# Reshaping a minibinder for a Pseudomonas acetyltransferase

The starting design is a 75-residue minibinder that sets its strands and loops against a mostly loop-covered patch of a Pseudomonas acetyltransferase. Structures and outcomes here come from computer prediction, so real binding may differ.

Target: MLKRVLEHVYCRFRLLKMSFCALRKKSLISPFARVSKGGAIFIGCRVTVKKGLLDAVTGVIDLRDGVWLNDGVELSAYGRITVGEGTTIQRNGTINGDVSIGKECLLAPNVFISSASHVHDRYPGLSIREQERRISRDDFYESYNKSIWIGDDVWIGANVVIMPGIKVGGHVVIGANSVVTRDIPVGAIVAGAPAKIIKFRFGFEDV

Starting binder: SDVEAELDGNIITIRVNSDEETKIALQNKRVPVEKDADGIYVAVVDISDYGDYSNYAAQAKSEDGKKRMVIVDVD

Predicted complex (target, then binder):
């Protein structure tokens, strides 16, 4: 009880300190945002963080210059989350785990990008929770947290899901309501669940 | 077949171990490929003129149509 109160106060103080320091960089962090007590959070210049969550857990959140995070955006880093210069993440986007997002990306509302999964295939006969209790945190991160990489100039449509371990090349367009289960080459336009290549943007080809 | 790529200064070296003749592209642009003494397809690319990307995607396509991609992250 007391520990939870002290933790809450600490997190509010951390937010205020971050907001004050951000002003020197012409960055604005909403007083209604939430931040974790742990991990490192780096805020670049001209960054906007609205009412959402920056939970570095024990890792790193790195918001490069010009990043814009709308209301309800939640970042939870199990490892490192990097959001590249000028990238916009619209309402209720979720970025979870170890995820690198390039420059000038446009993420529409309700995207779900998670590198983390659950232990479902290690111990026959055990529930998922029981299996997770049997492995170390280091083993979990090595086996069930597969980094996601997203290149520069990527447009991700509303309600898109990107699965663990996926690599998305630059200049890609992902149609709304897609589930990305395989790597996407540079310049591709994909859609569907599972997502399939429809065509390539002008100036790009299937190489 | 394995695809590896590494960045050193402004040079990205892409190596593709393939039994099939293989073409290589960096950021969707074809690059010259040479087969070394060990049979590895190698592209050495000066990225000075490629612009300021956060990462570089190297793509390989073998004669049989098999495609692979590796990401070179710029720290």
């Amino acid at each position: 009880m007391l520990k939870r109160v002290l933790e809450h106060v600490y997190c509010r103080f951390r937010l205020l300190k971050m907001s004050f320091c951000a002003l020197r960089k012409k960055s604005l962090i909403s007083p209604f945002a939430r931040v974790s007590k742990g991990g490192a959070i780096f805020i670049g210049c001209r960054v906007t963080v609205k009412k959402g969550l920056l939970d570095a857990v024990t890792g790193v959140i790195d918001l490069r210059d010009g990043v814009w995070l709308n209301d309800g955006v939640e970042l939870s880093a199990y490892g490192r989350i990097t959001v590249g210069e000028g990238t916009t993440i619209q309402r209720n986007g979720t970025i979870n785990g170890d995820v690198s997002i390039g420059k000038e990306c446009l993420l529409a509302p309700n995207v779900f990008i998670s590198s983390a999964s659950h232990v479902h295939d290690r111990y026959p006969g055990l529930s998922i929770r029981e299996q997770e209790r049997r492995i170390s945190r280091d083993d979990f991160y090595e086996s069930y947290n597969k980094s996601i990489w997203i290149g520069d100039d990527v447009w991700i449509g509303a309600n898109v899901v990107i699965m663990p371990g996926i690599k998305v090349g630059g200049h890609v367009v992902i149609g709304a309501n897609s589930v990305v289960t395989r790597d996407i080459p540079v310049g591709a336009i994909v859609a569907g669940a599972p997502a399939k290549i429809i065509k390539f943007r002008f100036g790009f080809e299937d190489v | 077949s394995d695809v590896e790529a590494e960045l050193d200064g402004n040079i990205i070296t892409i190596r593709v171990n393939s039994d099939e003749e293989t073409k290589i592209a960096l950021q969707n642009k074809r690059v010259p490929v040479e087969k070394d003494a060990d049979g590895i397809y190698v592209a050495v690319v000066d990225i000075s003129d490629y612009g300021d990307y956060s990462n570089y995607a190297a793509q390989a396509k073998s004669e049989d149509g098999k495609k692979r991609m590796v990401i070179v992250d710029v720290d």

The binder's A25, N28, R30, Q59, K61 and K67 gather around the target's tail, F204 to V207. Its D52 and S54 meet the target's K103 and D152, while M69 and I71 rest on the target's K167. Every change below is to the binder.

## 1. What do Q27Y, N28L and K67V do to binding?

Loop residue Q27 grazes the target's V186. N28 rests on V186 and F204 and hydrogen-bonds to the E205 backbone, while K67 forms a salt bridge with D206.

Prediction: Binding weakens sharply. No reliable pose emerges. Losing two polar links may matter, but the three changes cannot be separated.

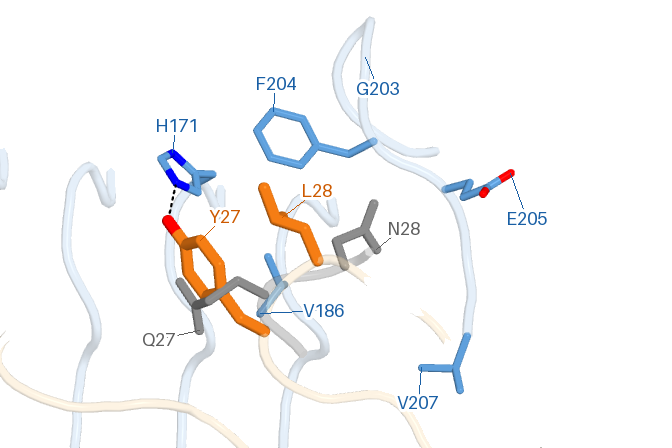
N28L and Q27Y near the target's V186, F204 and E205, with old side chains gray, new ones orange and target residues blue. Dashes in these pictures mark polar contacts in a single prediction; the description keeps to bonds found in a majority of the models.

## 2. How does affinity respond to N28G, S54D and K67S?

N28 and K67 hold the target's tail. Loop residue S54 hydrogen-bonds to the target's D152 through both backbone and side chain.

Prediction: Affinity falls steeply. G28 only skims the tail and S67 has no lasting partner. D54 pairs with the target's K103, while the binder's D52 loses it. The new salt bridge apparently cannot offset the lost contacts.

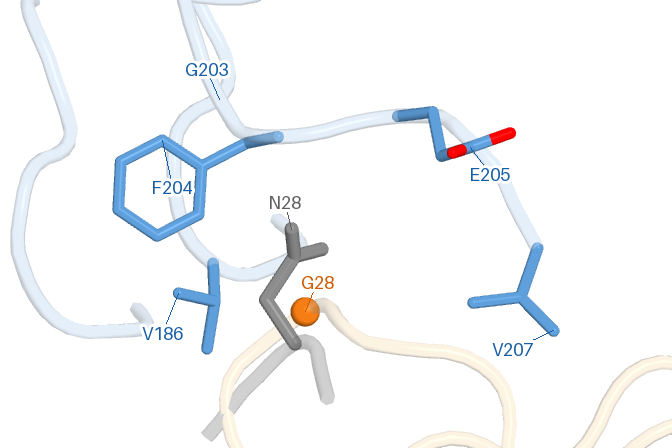
N28G beside the target's V186, F204 and E205.

## 3. Would A25L impair recognition of the target?

A25 sits on a strand, its methyl group against the target's V207.

Prediction: Yes, severely. The model cannot place the binder with confidence. Leucine suits valine chemically, so its extra bulk is the likelier problem.

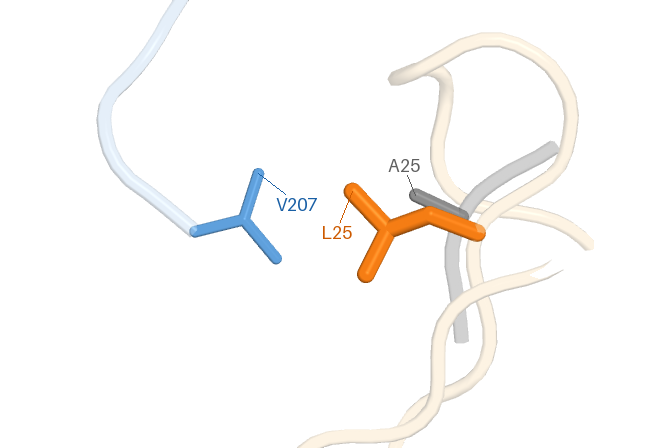
A25L next to the target's V207.

## 4. Do A25E, S54T and K61E compromise recognition?

Strand residues A25 and K61 both lean on the target's V207, and S54 bonds to D152.

Prediction: Yes, heavily. No dependable complex forms. Two new acids near the target's acidic E205 and D206 could be repelled, though the branched threonine may also contribute.

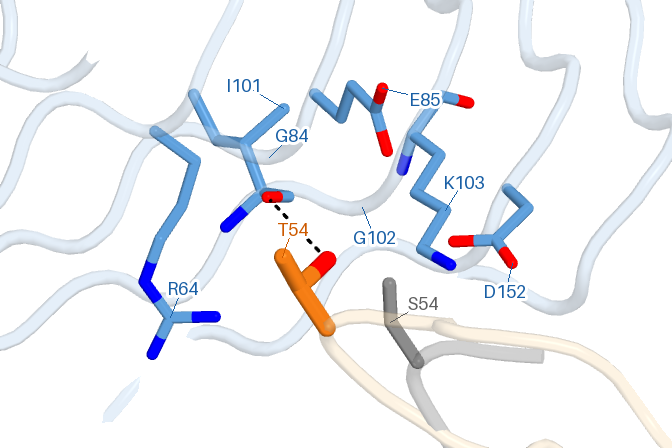
S54T among the target's G102, K103 and D152.

## 5. Any binding penalty from E21P, Y53L and S54D?

All three sit in loops. E21 has no regular target partner, Y53 brushes D152 and H171, and S54 bonds to D152.

Prediction: Yes, a large one. Neither P21 nor L53 keeps a contact. D54 again gives up the bonds to D152 and takes K103 from the binder's D52. The repeat casts suspicion on S54D without isolating it.

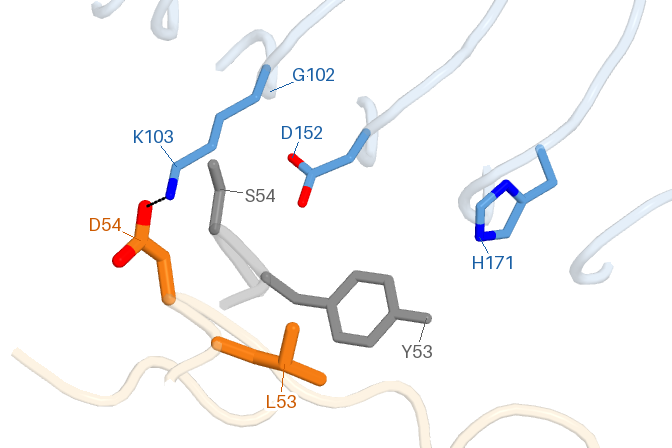
S54D and Y53L near the target's K103, D152 and H171.

## 6. What does D73A do to binding?

D73, on the same strand as M69 and I71, makes only glancing contact with the target's W149.

Prediction: Binding strengthens. A73 settles against W149, whose aromatic ring probably prefers a methyl group to a carboxylate that needs water around it. This variant becomes the running best.

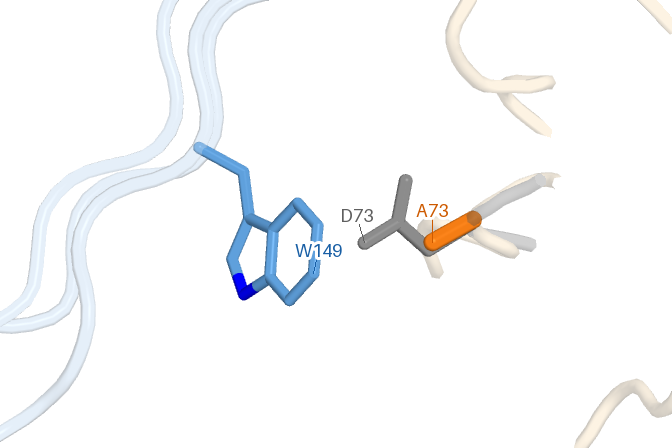
D73A beside the target's W149.

## 7. How does affinity respond to R30K, N55R and K61D?

R30 and K61 lie against the target's V207. Strand residue N55 lightly touches W149, I150 and G151.

Prediction: Affinity rises. R55 hydrogen-bonds to the target's S100, lies across G102 and G151, and bonds through its backbone to D152. K30 and D61 largely release V207. Elsewhere, the binder's Q59 bonds to the V186 backbone, M69 meets P185, and D75 pairs with R64.

Glycines leave an open surface that plausibly suits a long arginine, although credit belongs to the set. All three changes join D73A in the running best.

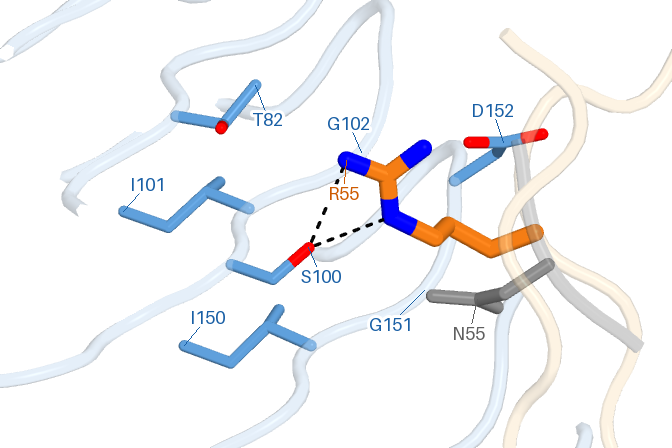
N55R among the target's S100, G102, G151 and D152.

## 8. Would D52N, R55E and Q59P impair recognition?

D52 holds the target's K103 by a salt bridge and a backbone hydrogen bond. R55 spans S100 to D152, and Q59 contacts P185 and V186.

Prediction: Yes, greatly. The pose becomes uncertain. E55 would bring negative charge near the target's D152, and proline can disrupt a strand, so several causes are possible.

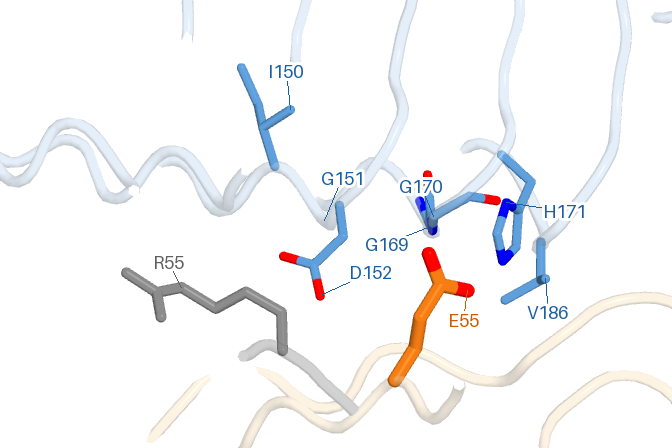
R55E near the target's G151 and D152, with the variant laid onto the earlier design's pose.

## 9. Does R55V compromise recognition?

R55 covers the target's G102 and G151 and bonds to S100 and D152.

Prediction: Yes, markedly. V55 only grazes W149 through D152, and the binder's Q59 hydrogen bond, M69 contact with P185 and D75 salt bridge disappear. Valine lacks arginine's reach and polar tip, which may help seat the whole interface.

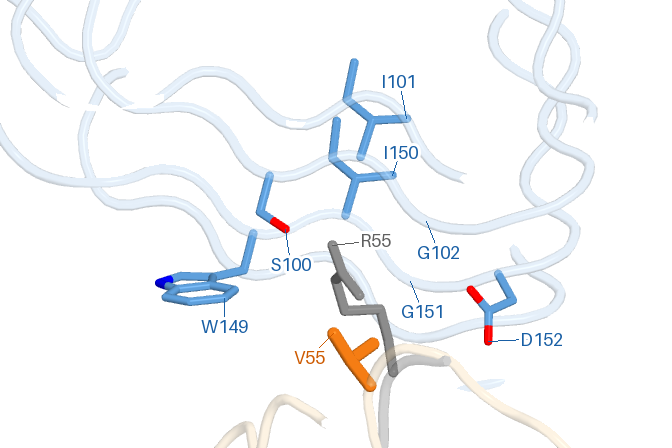
R55V facing the target's S100, G151 and D152.

## 10. Any binding penalty from R55S?

Here a small polar residue replaces the arginine that reaches the target's S100.

Prediction: Yes, a clear one, though smaller than with valine. S55 skims G151 and D152. The Q59 bond and M69 contact with P185 go again, but D75 keeps its salt bridge. A hydroxyl seems no substitute for length.

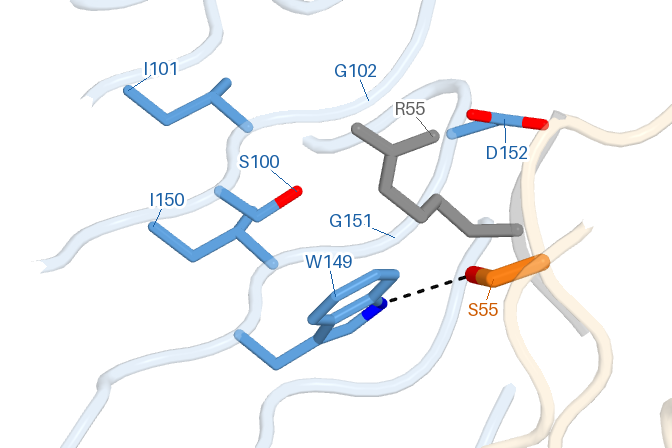
R55S facing the target's S100, G151 and D152.

## 11. What do A25R, S54M and A57I do to binding?

A25 rests on the target's V207, S54 contacts K103 and D152, and strand residue A57 just reaches G169 and V186.

Prediction: Binding weakens greatly. R25 still meets V207, I57 presses on G169 and V186, and M54 spreads over R64, G84 and K103. However, position 54 loses its side-chain bond to D152, and the binder's N28 loses F204 and E205. The added bulk may shift the binder off its polar anchors.

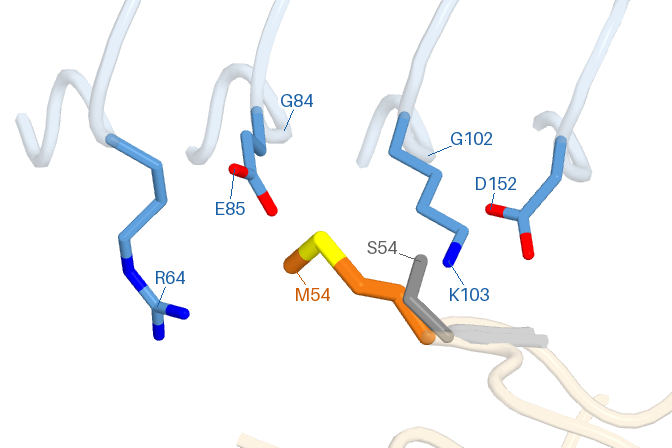
S54M near the target's R64, G84, K103 and D152.

## 12. How does affinity respond to N28Y, D52M and M69F?

N28 bonds to the target's E205 backbone, D52 pairs with K103, and M69 lies on K167 and P185.

Prediction: Affinity drops sharply. Y28 keeps its packing but loses the hydrogen bond, M52 retains only the backbone bond, and F69 adds contact with D183. The binder's Q59 lets go of P185 and V186. Larger nonpolar surfaces apparently fail to replace the lost polar links.

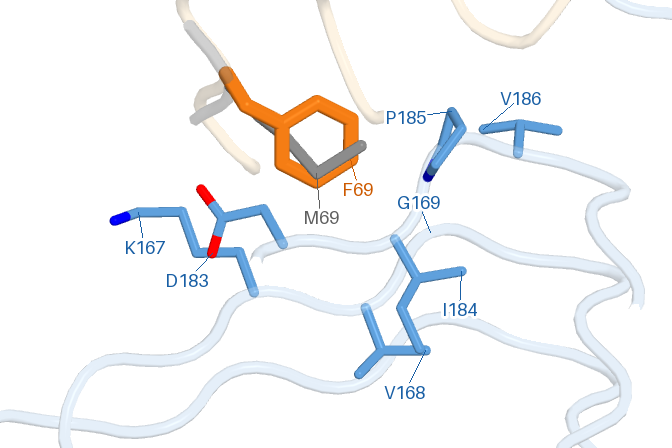
M69F against the target's K167, D183 and P185.

## 13. Would Y53E impair recognition?

Y53 sits loosely beside the target's K103, D152 and H171.

Prediction: Yes, clearly. E53 lands close to D152, and repulsion between the acids is a likely cause. Farther away, the binder's A25 leaves V207 and Q59 loses its bond to V186.

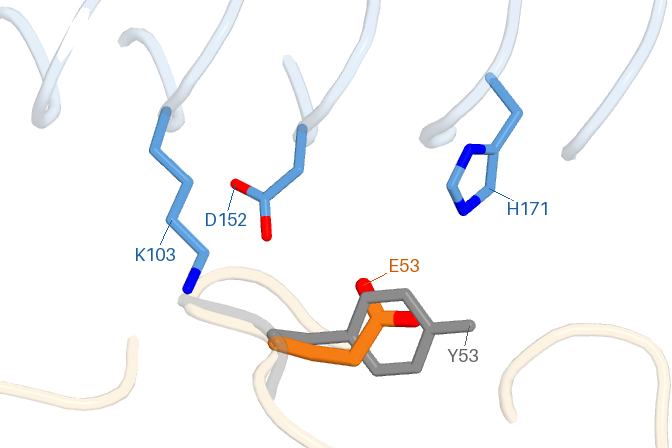
Y53E near the target's K103, D152 and H171.

## 14. Does A57V compromise recognition?

A57 makes faint contact with the target's G169 and V186.

Prediction: No, recognition is essentially unaffected. V57 fits against both residues, but the added contact brings no evident gain, for reasons the structure leaves unclear. The running best keeps alanine.

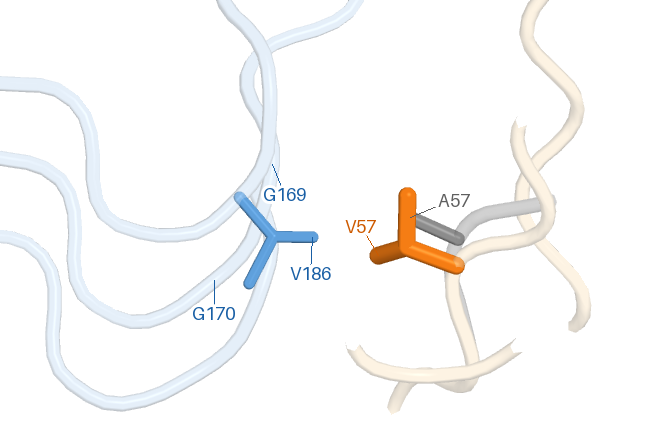
A57V beside the target's G169 and V186.

## 15. Any binding penalty from D52A?

D52 meets the target's K103 through both its charge and its backbone.

Prediction: None to speak of, and no bonus either. A52 loses the salt bridge but keeps the backbone hydrogen bond, suggesting that the charge pair contributes little. The change is not carried forward.

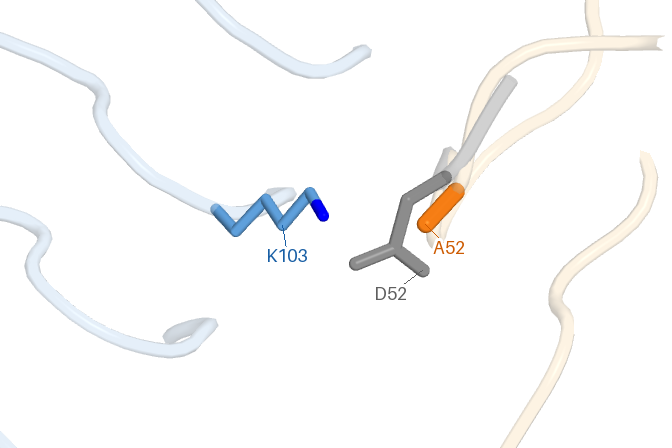
D52A next to the target's K103.

## What this target wants

The best design overall is variant 7, carrying R30K, N55R, K61D and D73A. It has a confidently modelled interface and is predicted to bind far better than the start.

Final binder: SDVEAELDGNIITIRVNSDEETKIALQNKKVPVEKDADGIYVAVVDISDYGDYSRYAAQADSEDGKKRMVIVAVD

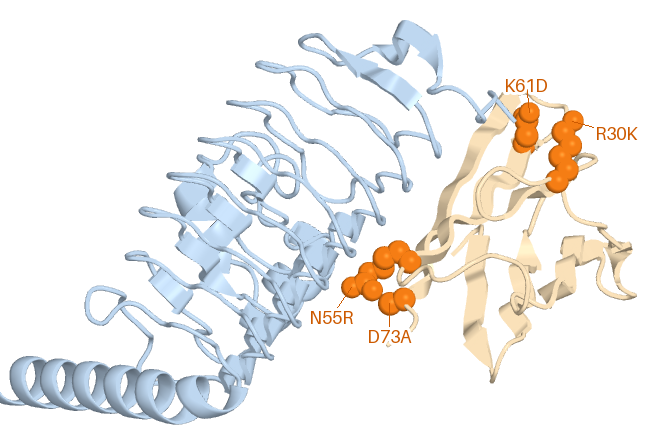
The final complex, with the target pale blue, the binder pale orange and side chains that differ from the start as orange spheres.

The predictions favor a long, polar arginine at binder position 55, reaching across the target's glycines to S100. They also favor alanine at 25 against V207, and alanine over aspartate at 73 beside W149.

The binder's N28, S54 and Q59 supply hydrogen bonds and look worth keeping, though each was only changed alongside other residues. M69 and I71 provide nonpolar packing on the target's K167, P185 and W149, and D75 offers an acid to R64. There is some freedom at 52, where aspartate or alanine serves, and at 57, which accepts alanine or valine.

The computed results argue against bulk at 25, short side chains at 55, an acid at 53 or probably 54 beside the target's D152, and trading hydrogen bonds for extra packing.